# A Minibinder on a Putative 3-Hydroxybutyryl-CoA Dehydrogenase

The binder covers a largely helical patch of a putative 3-hydroxybutyryl-CoA dehydrogenase, where leucines, a tryptophan and a cysteine lie among acidic side chains. All structures and binding effects described here come from computation, and none has been measured.

Target sequence: MTTVAIIGAGPLGRRLALGAARAGFRVLLEDVMPGNLHHARERMRQELGPEALPSVGFVSSIEDAVREADLVIDCVPDELESKLEILWLVDRMAPPRTVIATPTTNLSIADLASCTNRPEKCIAIADSQLGLAAGADVVLCAGPATSEETVALVCDFWRKLGFEAAVERSQA

Starting binder, 71 residues: SPSPWEQLSEPLRELALRTMKEKFGKTEEEVRAMSPEERAELIDANMDKLTPAELAALHAFVKAVEAEENQ

Predicted complex (target, then binder):
């Protein structure tokens, strides 16, 4: 079973967590704000049946979210310092195998990945509209170092959520 | 073709330059004039003032500049 950690329990993070849980993933949804986690838990209870809800964990630390994750999606603000901070934390705390998918329409995946010790495991979700613009395909942006295994894992995640992923790769 | 420094995105370059000014009191030109050893010492001496994002941007700057010096 693939474990997915979602960092940030705002609207995007909650929609991703709901979709991932319905698709059969083990989900860890993180937020530092207790109120955000409470709201997310109540929303999930209403939307998921009793069989699927136990597959979602609600945690208040990055380390607890990522230590057993196969995939991390950071739904933090799309600003350079916020992304670099979260990537630094995730890179240090997640297992070496962990893939990082980062939603961004404003930042360079080449830059972000180069600031980690796992650039081959980093990929951008270049379309922040997933789930908010129903029926839209997902666009992924692979950096110059992103491995084909990383691309395949993230494409499989979206496919299981019911979306086709279009992949764009930066030239080296 | 663009130099290694020019290949970095504008936001990352701006963060590096702002950090040098605000945390070191130095311009890009002053830091470029340093040796690799002096740059490492400058960062180490100021580590307690740097956020992870600022440190990442400085490392990107140093890597780019030293790649240019070796071309």
């Amino acid at each position: 079973m693939t474990t997915v950690a979602i960092i940030g329990a705002g609207p995007l993070g909650r929609r991703l967590a709901l979709g991932a849980a319905r698709a059969g993933f083990r989900v860890l949804l993180e937020d530092v704000m207790p109120g955000n986690l409470h709201h997310a838990r109540e929303r999930m209870r209403q939307e998921l049946g009793p069989e699927a809800l136990p597959s979602v964990g609600f945690v208040s630390s990055i380390e607890d979210a990522v230590r057993e994750a196969d995939l991390v999606i950071d739904c933090v603000p799309d600003e350079l310092e916020s992304k670099l901070e979260i990537l630094w934390l995730v890179d240090r705390m997640a297992p070496p195998r962990t893939v990082i998918a980062t939603p961004t329409t404003n930042l360079s995946i080449a830059d972000l990945a180069s600031c980690t010790n796992r650039p081959e495991k980093c990929i951008a979700i270049a379309d922040s509209q997933l789930g908010l613009a129903a029926g839209a395909d997902v666009v992924l942006c692979a950096g110059p170092a992103t491995s084909e295994e990383t691309v395949a894992l993230v494409c499989d995640f979206w496919r299981k959520l019911g979306f086709e992923a279009a992949v764009e790769r930066s030239q080296a | 073709s663009p130099s290694p420094w020019e290949q970095l995105s504008e936001p990352l370059r701006e963060l590096a330059l702002r950090t040098m000014k605000e945390k070191f009191g130095k311009t890009e030109e002053e830091v470029r004039a340093m040796s690799p050893e002096e740059r490492a010492e400058l960062i180490d001496a100021n580590m307690d003032k740097l956020t992870p994002a600022e440190l990442a941007a400085l490392h990107a700057f140093v890597k780019a500049v030293e790649a240019e010096e070796n071309q």

The binder's helix 1 lies against target L80, E81 and D111, and the loop before it also reaches D111. Helix 4 rests on target E81, L84, E85, W88 and C115. Every swap is in the binder, and each design is built on and compared with the running best.

## Design 1: L8N, P11K, L12M

Loop residue L8 grazes target D111. In helix 1, P11 grazes target L80, and L12 packs against both. Predicted affinity is lower with these swaps.

N8 finds no steady partner, K11 reaches target L107, and M12 keeps the leucine's contacts. So little is lost that the contacts do not explain the decline.

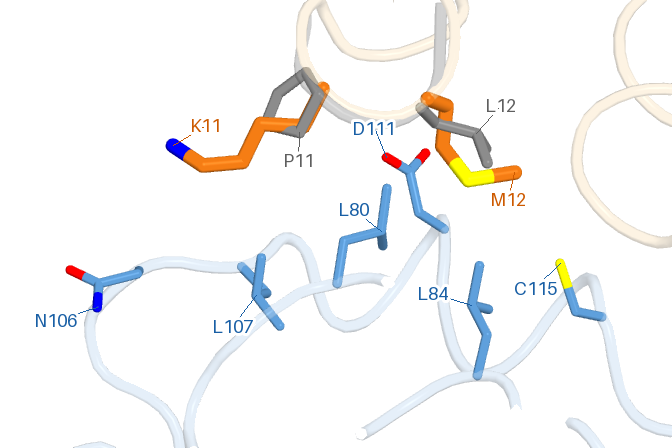
L12M and P11K near target L80, L107 and D111, with old side chains gray, new ones orange and target residues blue. Throughout, dashed lines are the polar contacts of just the one model drawn; the discussion ignores those that don't recur across predictions.

## Design 2: L15N, P52R, A53H

L15 in helix 1 lies against target L80 and E81. In helix 4, P52 meets target E85 and W88, and A53 meets E81 and L84. Predicted affinity is far lower.

The binder can no longer be placed with confidence. Three nonpolar contacts have become polar, two of them bulkier as well, which may spoil a close fit.

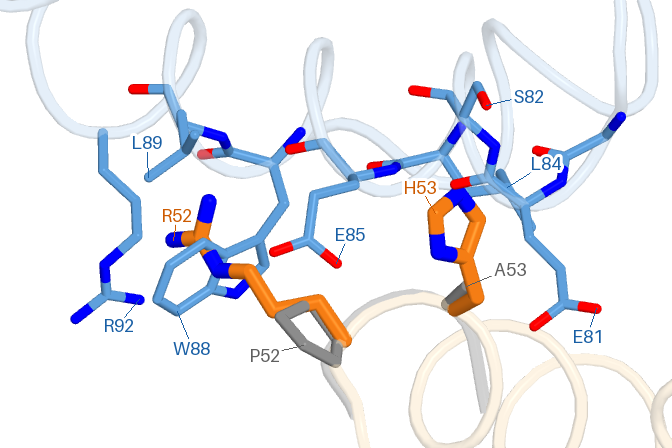
A53H and P52R, laid onto the earlier design's pose, near target E81, L84, E85 and W88.

## Design 3: P52L, A53W, A56F

These swaps enlarge three helix 4 residues: P52 on target E85 and W88, A53 on E81 and L84, and A56 on L84 and C115. The result is a much lower predicted affinity.

No reliable binding mode emerges. The new side chains are all hydrophobic, so crowding is the likelier problem.

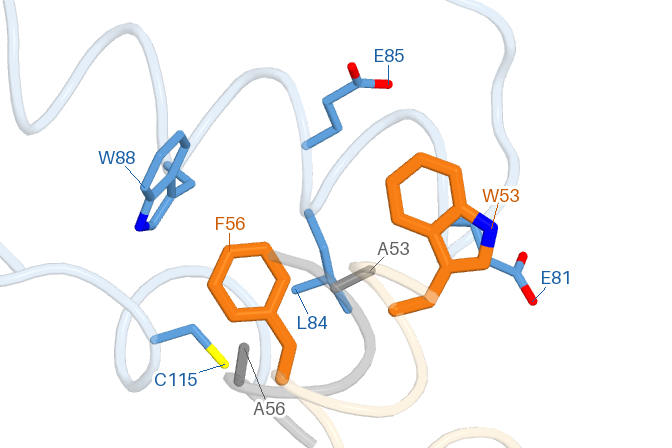
A53W and A56F near target E81, L84, W88 and C115.

## Design 4: S9A, L12Y, R18A

Loop residue S9 hydrogen-bonds to target D111 through backbone and side chain. L12 sits against target L80 and D111, and R18, in helix 1, forms a salt bridge with E81. Predicted affinity falls sharply.

The docking becomes uncertain. The alanines remove two groups that pair with target carboxylates, and tyrosine adds bulk; any of these could be responsible.

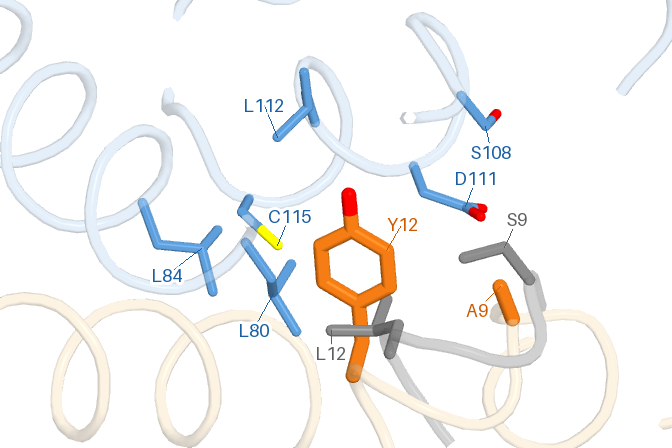
L12Y and S9A near target L80, S108 and D111.

## Design 5: L12I, R18K, P52I, A53S

L12 touches target L80 and D111, R18 pairs with E81, and P52 and A53 together cover E81, L84, E85 and W88. Predicted affinity is much lower.

Again there is no dependable placement. Lysine keeps the charge and isoleucine keeps leucine's size, so shape may matter as much as chemical class, though four swaps cannot be disentangled.

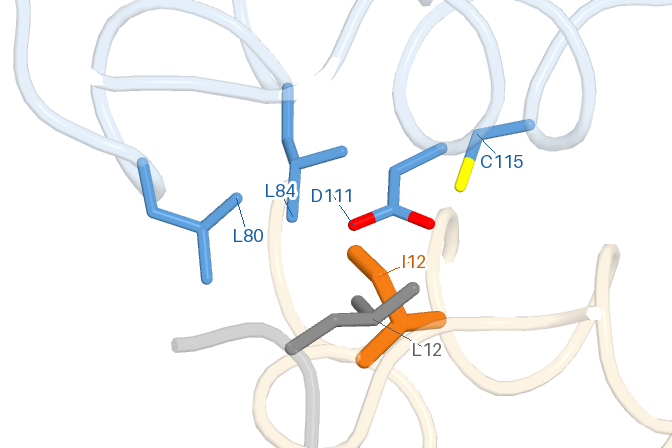
L12I near target L80, L84, D111 and C115.

## Design 6: P4R, L55M, H59F

P4 in the opening loop and L55 and H59 in helix 4 have no steady target contacts. Predicted affinity is higher, and this becomes the running best.

M55 packs against target W88, and F59 covers C115, T116 and N117, while R4 stays unpaired. Binder A56 and A60 gain packing, and K63 hydrogen-bonds to the target's T116 backbone. Binder L15 leaves L80, but an unfavorable approach of binder E54 to target E81 also disappears. The broader helix 4 footprint probably accounts for the gain.

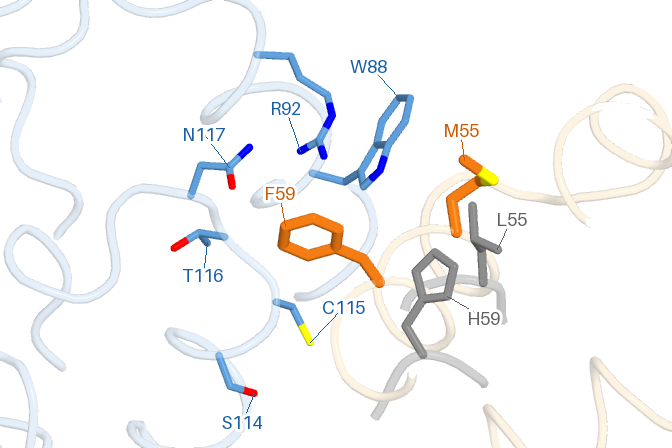
H59F and L55M near target W88, C115, T116 and N117.

## Design 7: L8M, E41A, M47A

L8 brushes target A110, D111 and S114, while E41 and M47 in helix 3 make no steady contact. Predicted affinity rises, and all three swaps are carried forward.

M8 only brushes D111 and S114, and neither alanine engages the target. Binder R4, however, now forms a salt bridge with D111 and hydrogen-bonds to the A110 backbone. The benefit may be indirect, through better placement of this arginine.

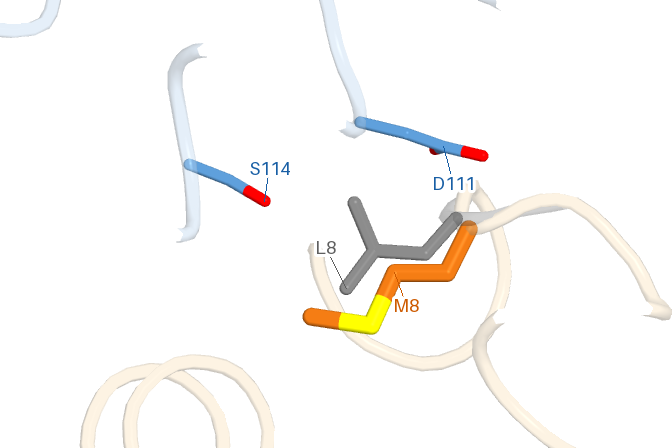
L8M near target D111 and S114.

## Design 8: R4H, L15I, A53K, M55I

R4 bonds to target A110, D111 and S114. L15 touches target E81, A53 touches E81 and L84, and M55 lies on W88. Predicted affinity drops steeply.

H4 loses the arginine's contacts, I15 shifts to L80, and I55 stays on W88. K53 gains a salt bridge to E81 but leaves L84, and binder R18 loses its own bridge to E81. One new ion pair apparently cannot replace two established ones.

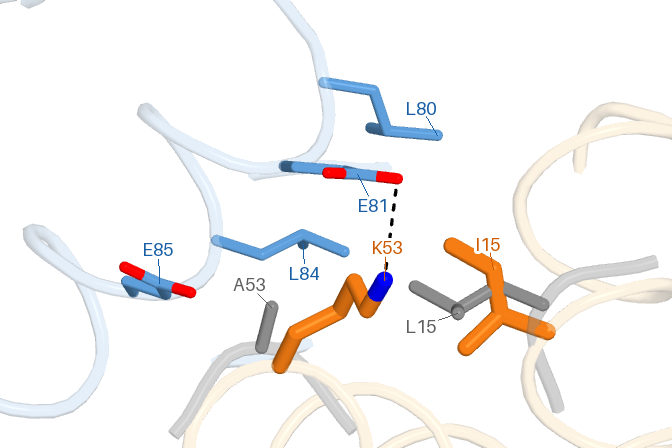
A53K and L15I near target L80, E81 and L84.

## Design 9: M8E, P11Q, R18L, A56V

M8 lightly touches target D111 and S114, and P11 grazes L80. R18 pairs with target E81, and A56 nestles against L84, W88 and C115. This combination has a far lower predicted affinity.

Its position on the target is unresolved. Plausible causes include a new negative charge near D111, the missing salt bridge, and a branched side chain in a tight space.

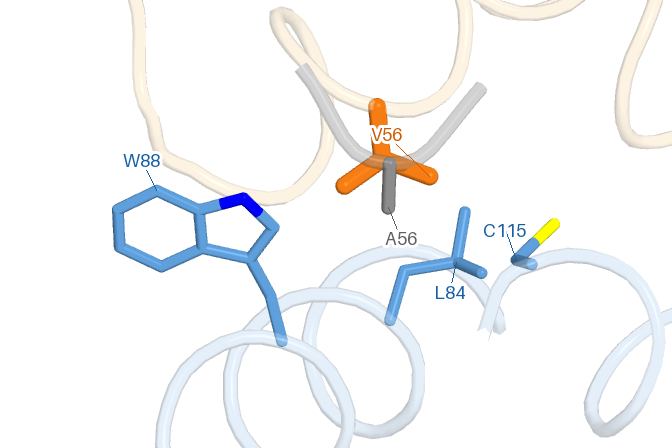
A56V near target L84, W88 and C115.

## Design 10: A16I, M55L, F59H

A16 in helix 1 has no steady target contact. M55 and F59 both lie on target W88, and F59 extends over C115, T116 and N117. Predicted affinity is higher, making this the running best.

L55 keeps W88, H59 barely reaches it, and I16 stays off the target. Binder L15 regains L80, while A56 leaves L84. The contacts do not explain the gain. Since 55 and 59 return to their starting identities, I16 may be helping within the binder's fold.

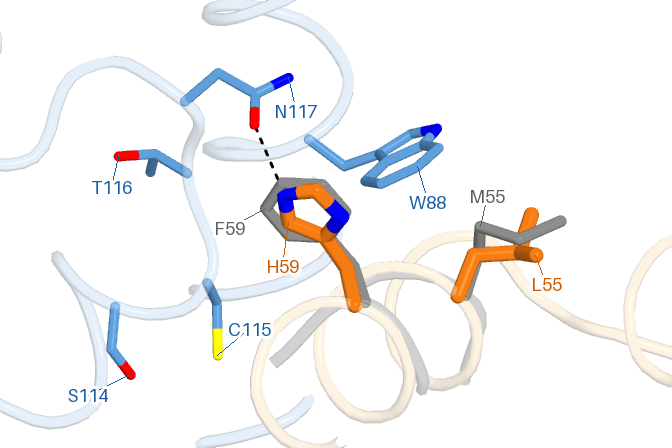
F59H and M55L near target W88, C115, T116 and N117.

## Design 11: S9H, L55M, A56G, H59F

S9 hydrogen-bonds to target D111. L55 and A56 pack against target W88, which H59 only skims. Predicted affinity goes up, and the running best takes all four swaps.

H9 keeps both hydrogen bonds and adds packing against target S108 and D111. M55 holds W88, G56 only skims W88 and C115, and F59 spreads across W88, T116 and N117. Added surface at both ends of the site is a likely reason, though no single swap can be credited.

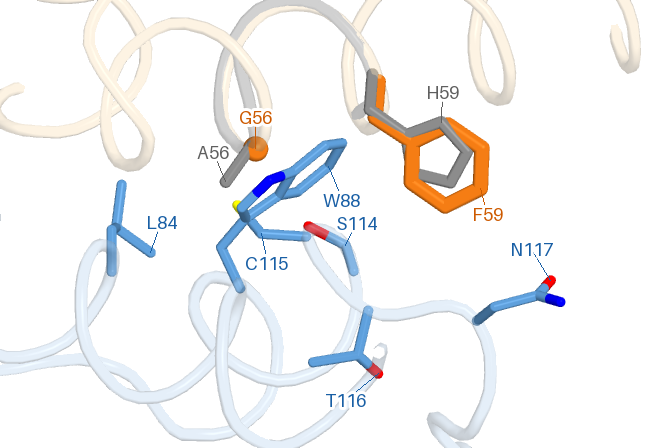
H59F and A56G near target W88, C115, T116 and N117.

## Design 12: R4V, H9R, F59L

R4 bonds to target A110 and D111, H9 engages S108 and D111, and F59 covers W88, T116 and N117. Predicted affinity is lower.

Neither V4 nor L59 holds a steady contact. R9 keeps S108 and the backbone bond to D111, but forms no salt bridge. A positive charge near an aspartate seems insufficient without suitable geometry.

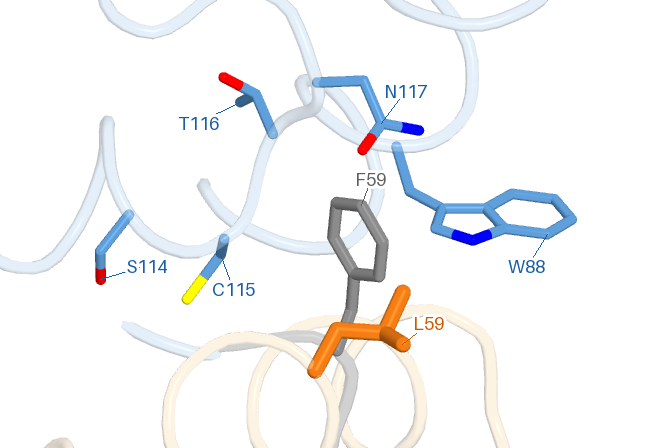
F59L near target W88, T116 and N117.

## Design 13: R4P, M8K, F59L

R4 grips target A110 and D111, M8 grazes D111, and F59 rests on W88, T116 and N117. Here predicted affinity is far lower.

P4 and L59 make no steady contact, and K8 only grazes S108 and D111. Binder H9 gains a hydrogen bond to the target's A172 backbone but loses S108 and its backbone bond to D111. This wider disturbance of the loop may explain why the loss exceeds that of design 12.

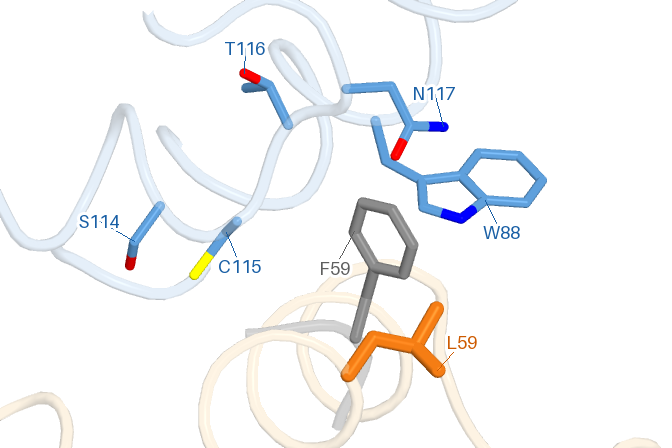
F59L beside target W88, C115, T116 and N117.

## Design 14: A53L, A57S, K63R

Along helix 4, A53 meets target E81 and L84, A57 brushes L84 and C115, and K63 hydrogen-bonds to the S114 and T116 backbone. A large fall in predicted affinity follows.

L53 keeps its partners, S57 brushes C115, and R63 even adds a hydrogen bond to N117. Yet binder L15 and R18 both lose E81, and H9 loses a bond to D111. The larger residue at 53 may displace helix 1 from the glutamate they share.

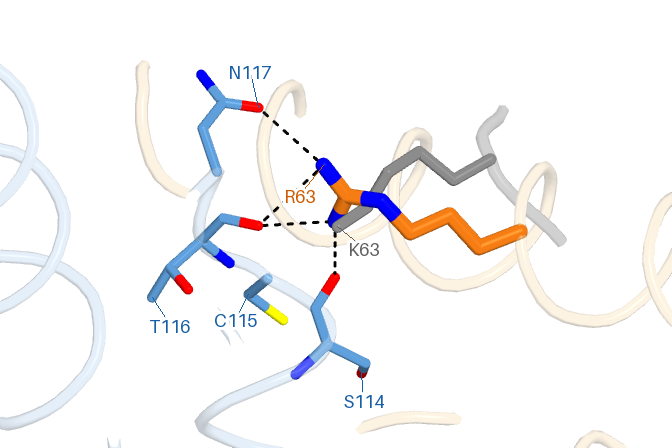
K63R near target S114, T116 and N117.

## Design 15: R4Y, L12M, F59Y

R4 pairs with target D111 and bonds to A110, L12 touches D111 and C115, and F59 lies over W88, T116 and N117. Predicted affinity comes out lower.

Y4 hydrogen-bonds to D111 and S114, M12 trades C115 for L84, and Y59 hydrogen-bonds to N117. The salt bridge at 4 is gone, binder H9 loosens its hold on D111, and A53 leaves L84. The new neutral bonds probably do not repay these losses.

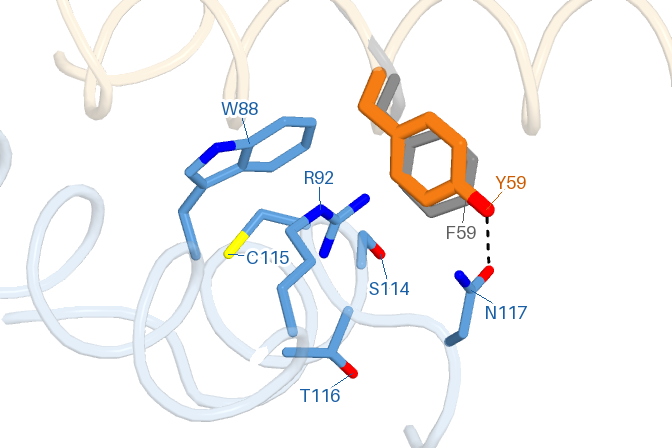
F59Y near target W88, C115 and N117.

## Design 16: H9W, M55F, F59H

H9 contacts target S108 and D111. M55 and F59 share target W88, with F59 also on T116 and N117. Predicted affinity is much lower.

W9 moves to target L107 and keeps only the backbone bond to D111. F55 stays on W88, and H59 hydrogen-bonds to T116 and N117, but binder K63 loses both its backbone partners and L15 leaves L80. Histidine at 59 was tolerated in design 10, so suspicion falls more on the two enlarged residues.

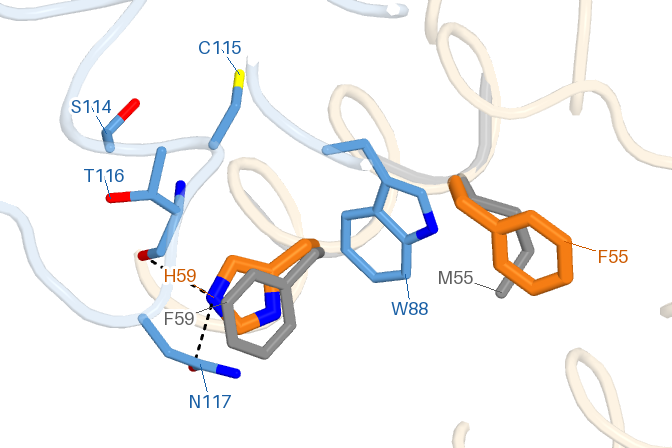
F59H and M55F near target W88, T116 and N117.

## Design 17: R4H, A53N, M55S

R4 bonds to target A110 and D111, A53 sits against E81 and L84, and M55 rests on W88. Predicted affinity is far lower.

H4 has no steady partner. N53 adds hydrogen bonds to the E81 and E85 backbone, but binder L15 and R18 lose E81. S55 still touches W88, while F59 slips off it. As in designs 8 and 14, enlarging 53 accompanies loss of the R18 salt bridge, which suggests crowding.

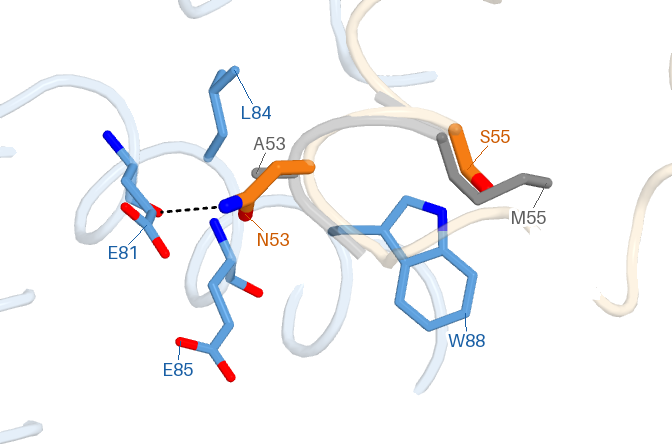
A53N and M55S near target E81, L84, E85 and W88.

## What the target wants from a binder

The overall best is design 11, with a confidently modelled interface and a far higher predicted affinity than the start. It carries P4R, L8M, S9H, A16I, E41A, M47A, L55M, A56G and H59F.

Final binder: SPSRWEQMHEPLRELILRTMKEKFGKTEEEVRAMSPEERAALIDANADKLTPAEMGALFAFVKAVEAEENQ

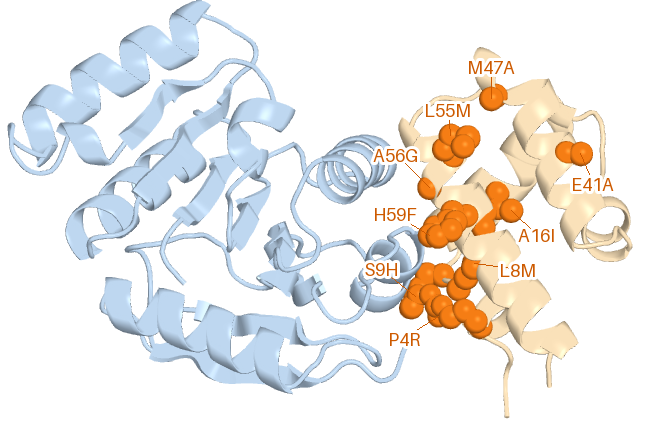
The final complex, with the target pale blue, the binder pale orange and side chains that differ from the start as orange spheres.

Because swaps came in groups, preferences at single positions are inferences. The predictions favor partners for two target carboxylates: binder R4 and H9 for D111, and binder R18 for E81. Leucines at 12 and 15 supply packing beside these pairs.

On helix 4, they favor compact residues against the target helix bearing L84 and W88: proline at 52, alanine at 53, and glycine or alanine at 56. Farther along, methionine or leucine at 55 suits target W88, and phenylalanine at 59 spans W88, T116 and N117, although histidine is tolerated. Binder A60 fits against target S114 and C115, and K63 hydrogen-bonds to the neighboring backbone.

The predictions argue against replacing either arginine, adding bulk at 52, 53 or 56, or gaining a new polar contact at the expense of the established ones to E81 and D111.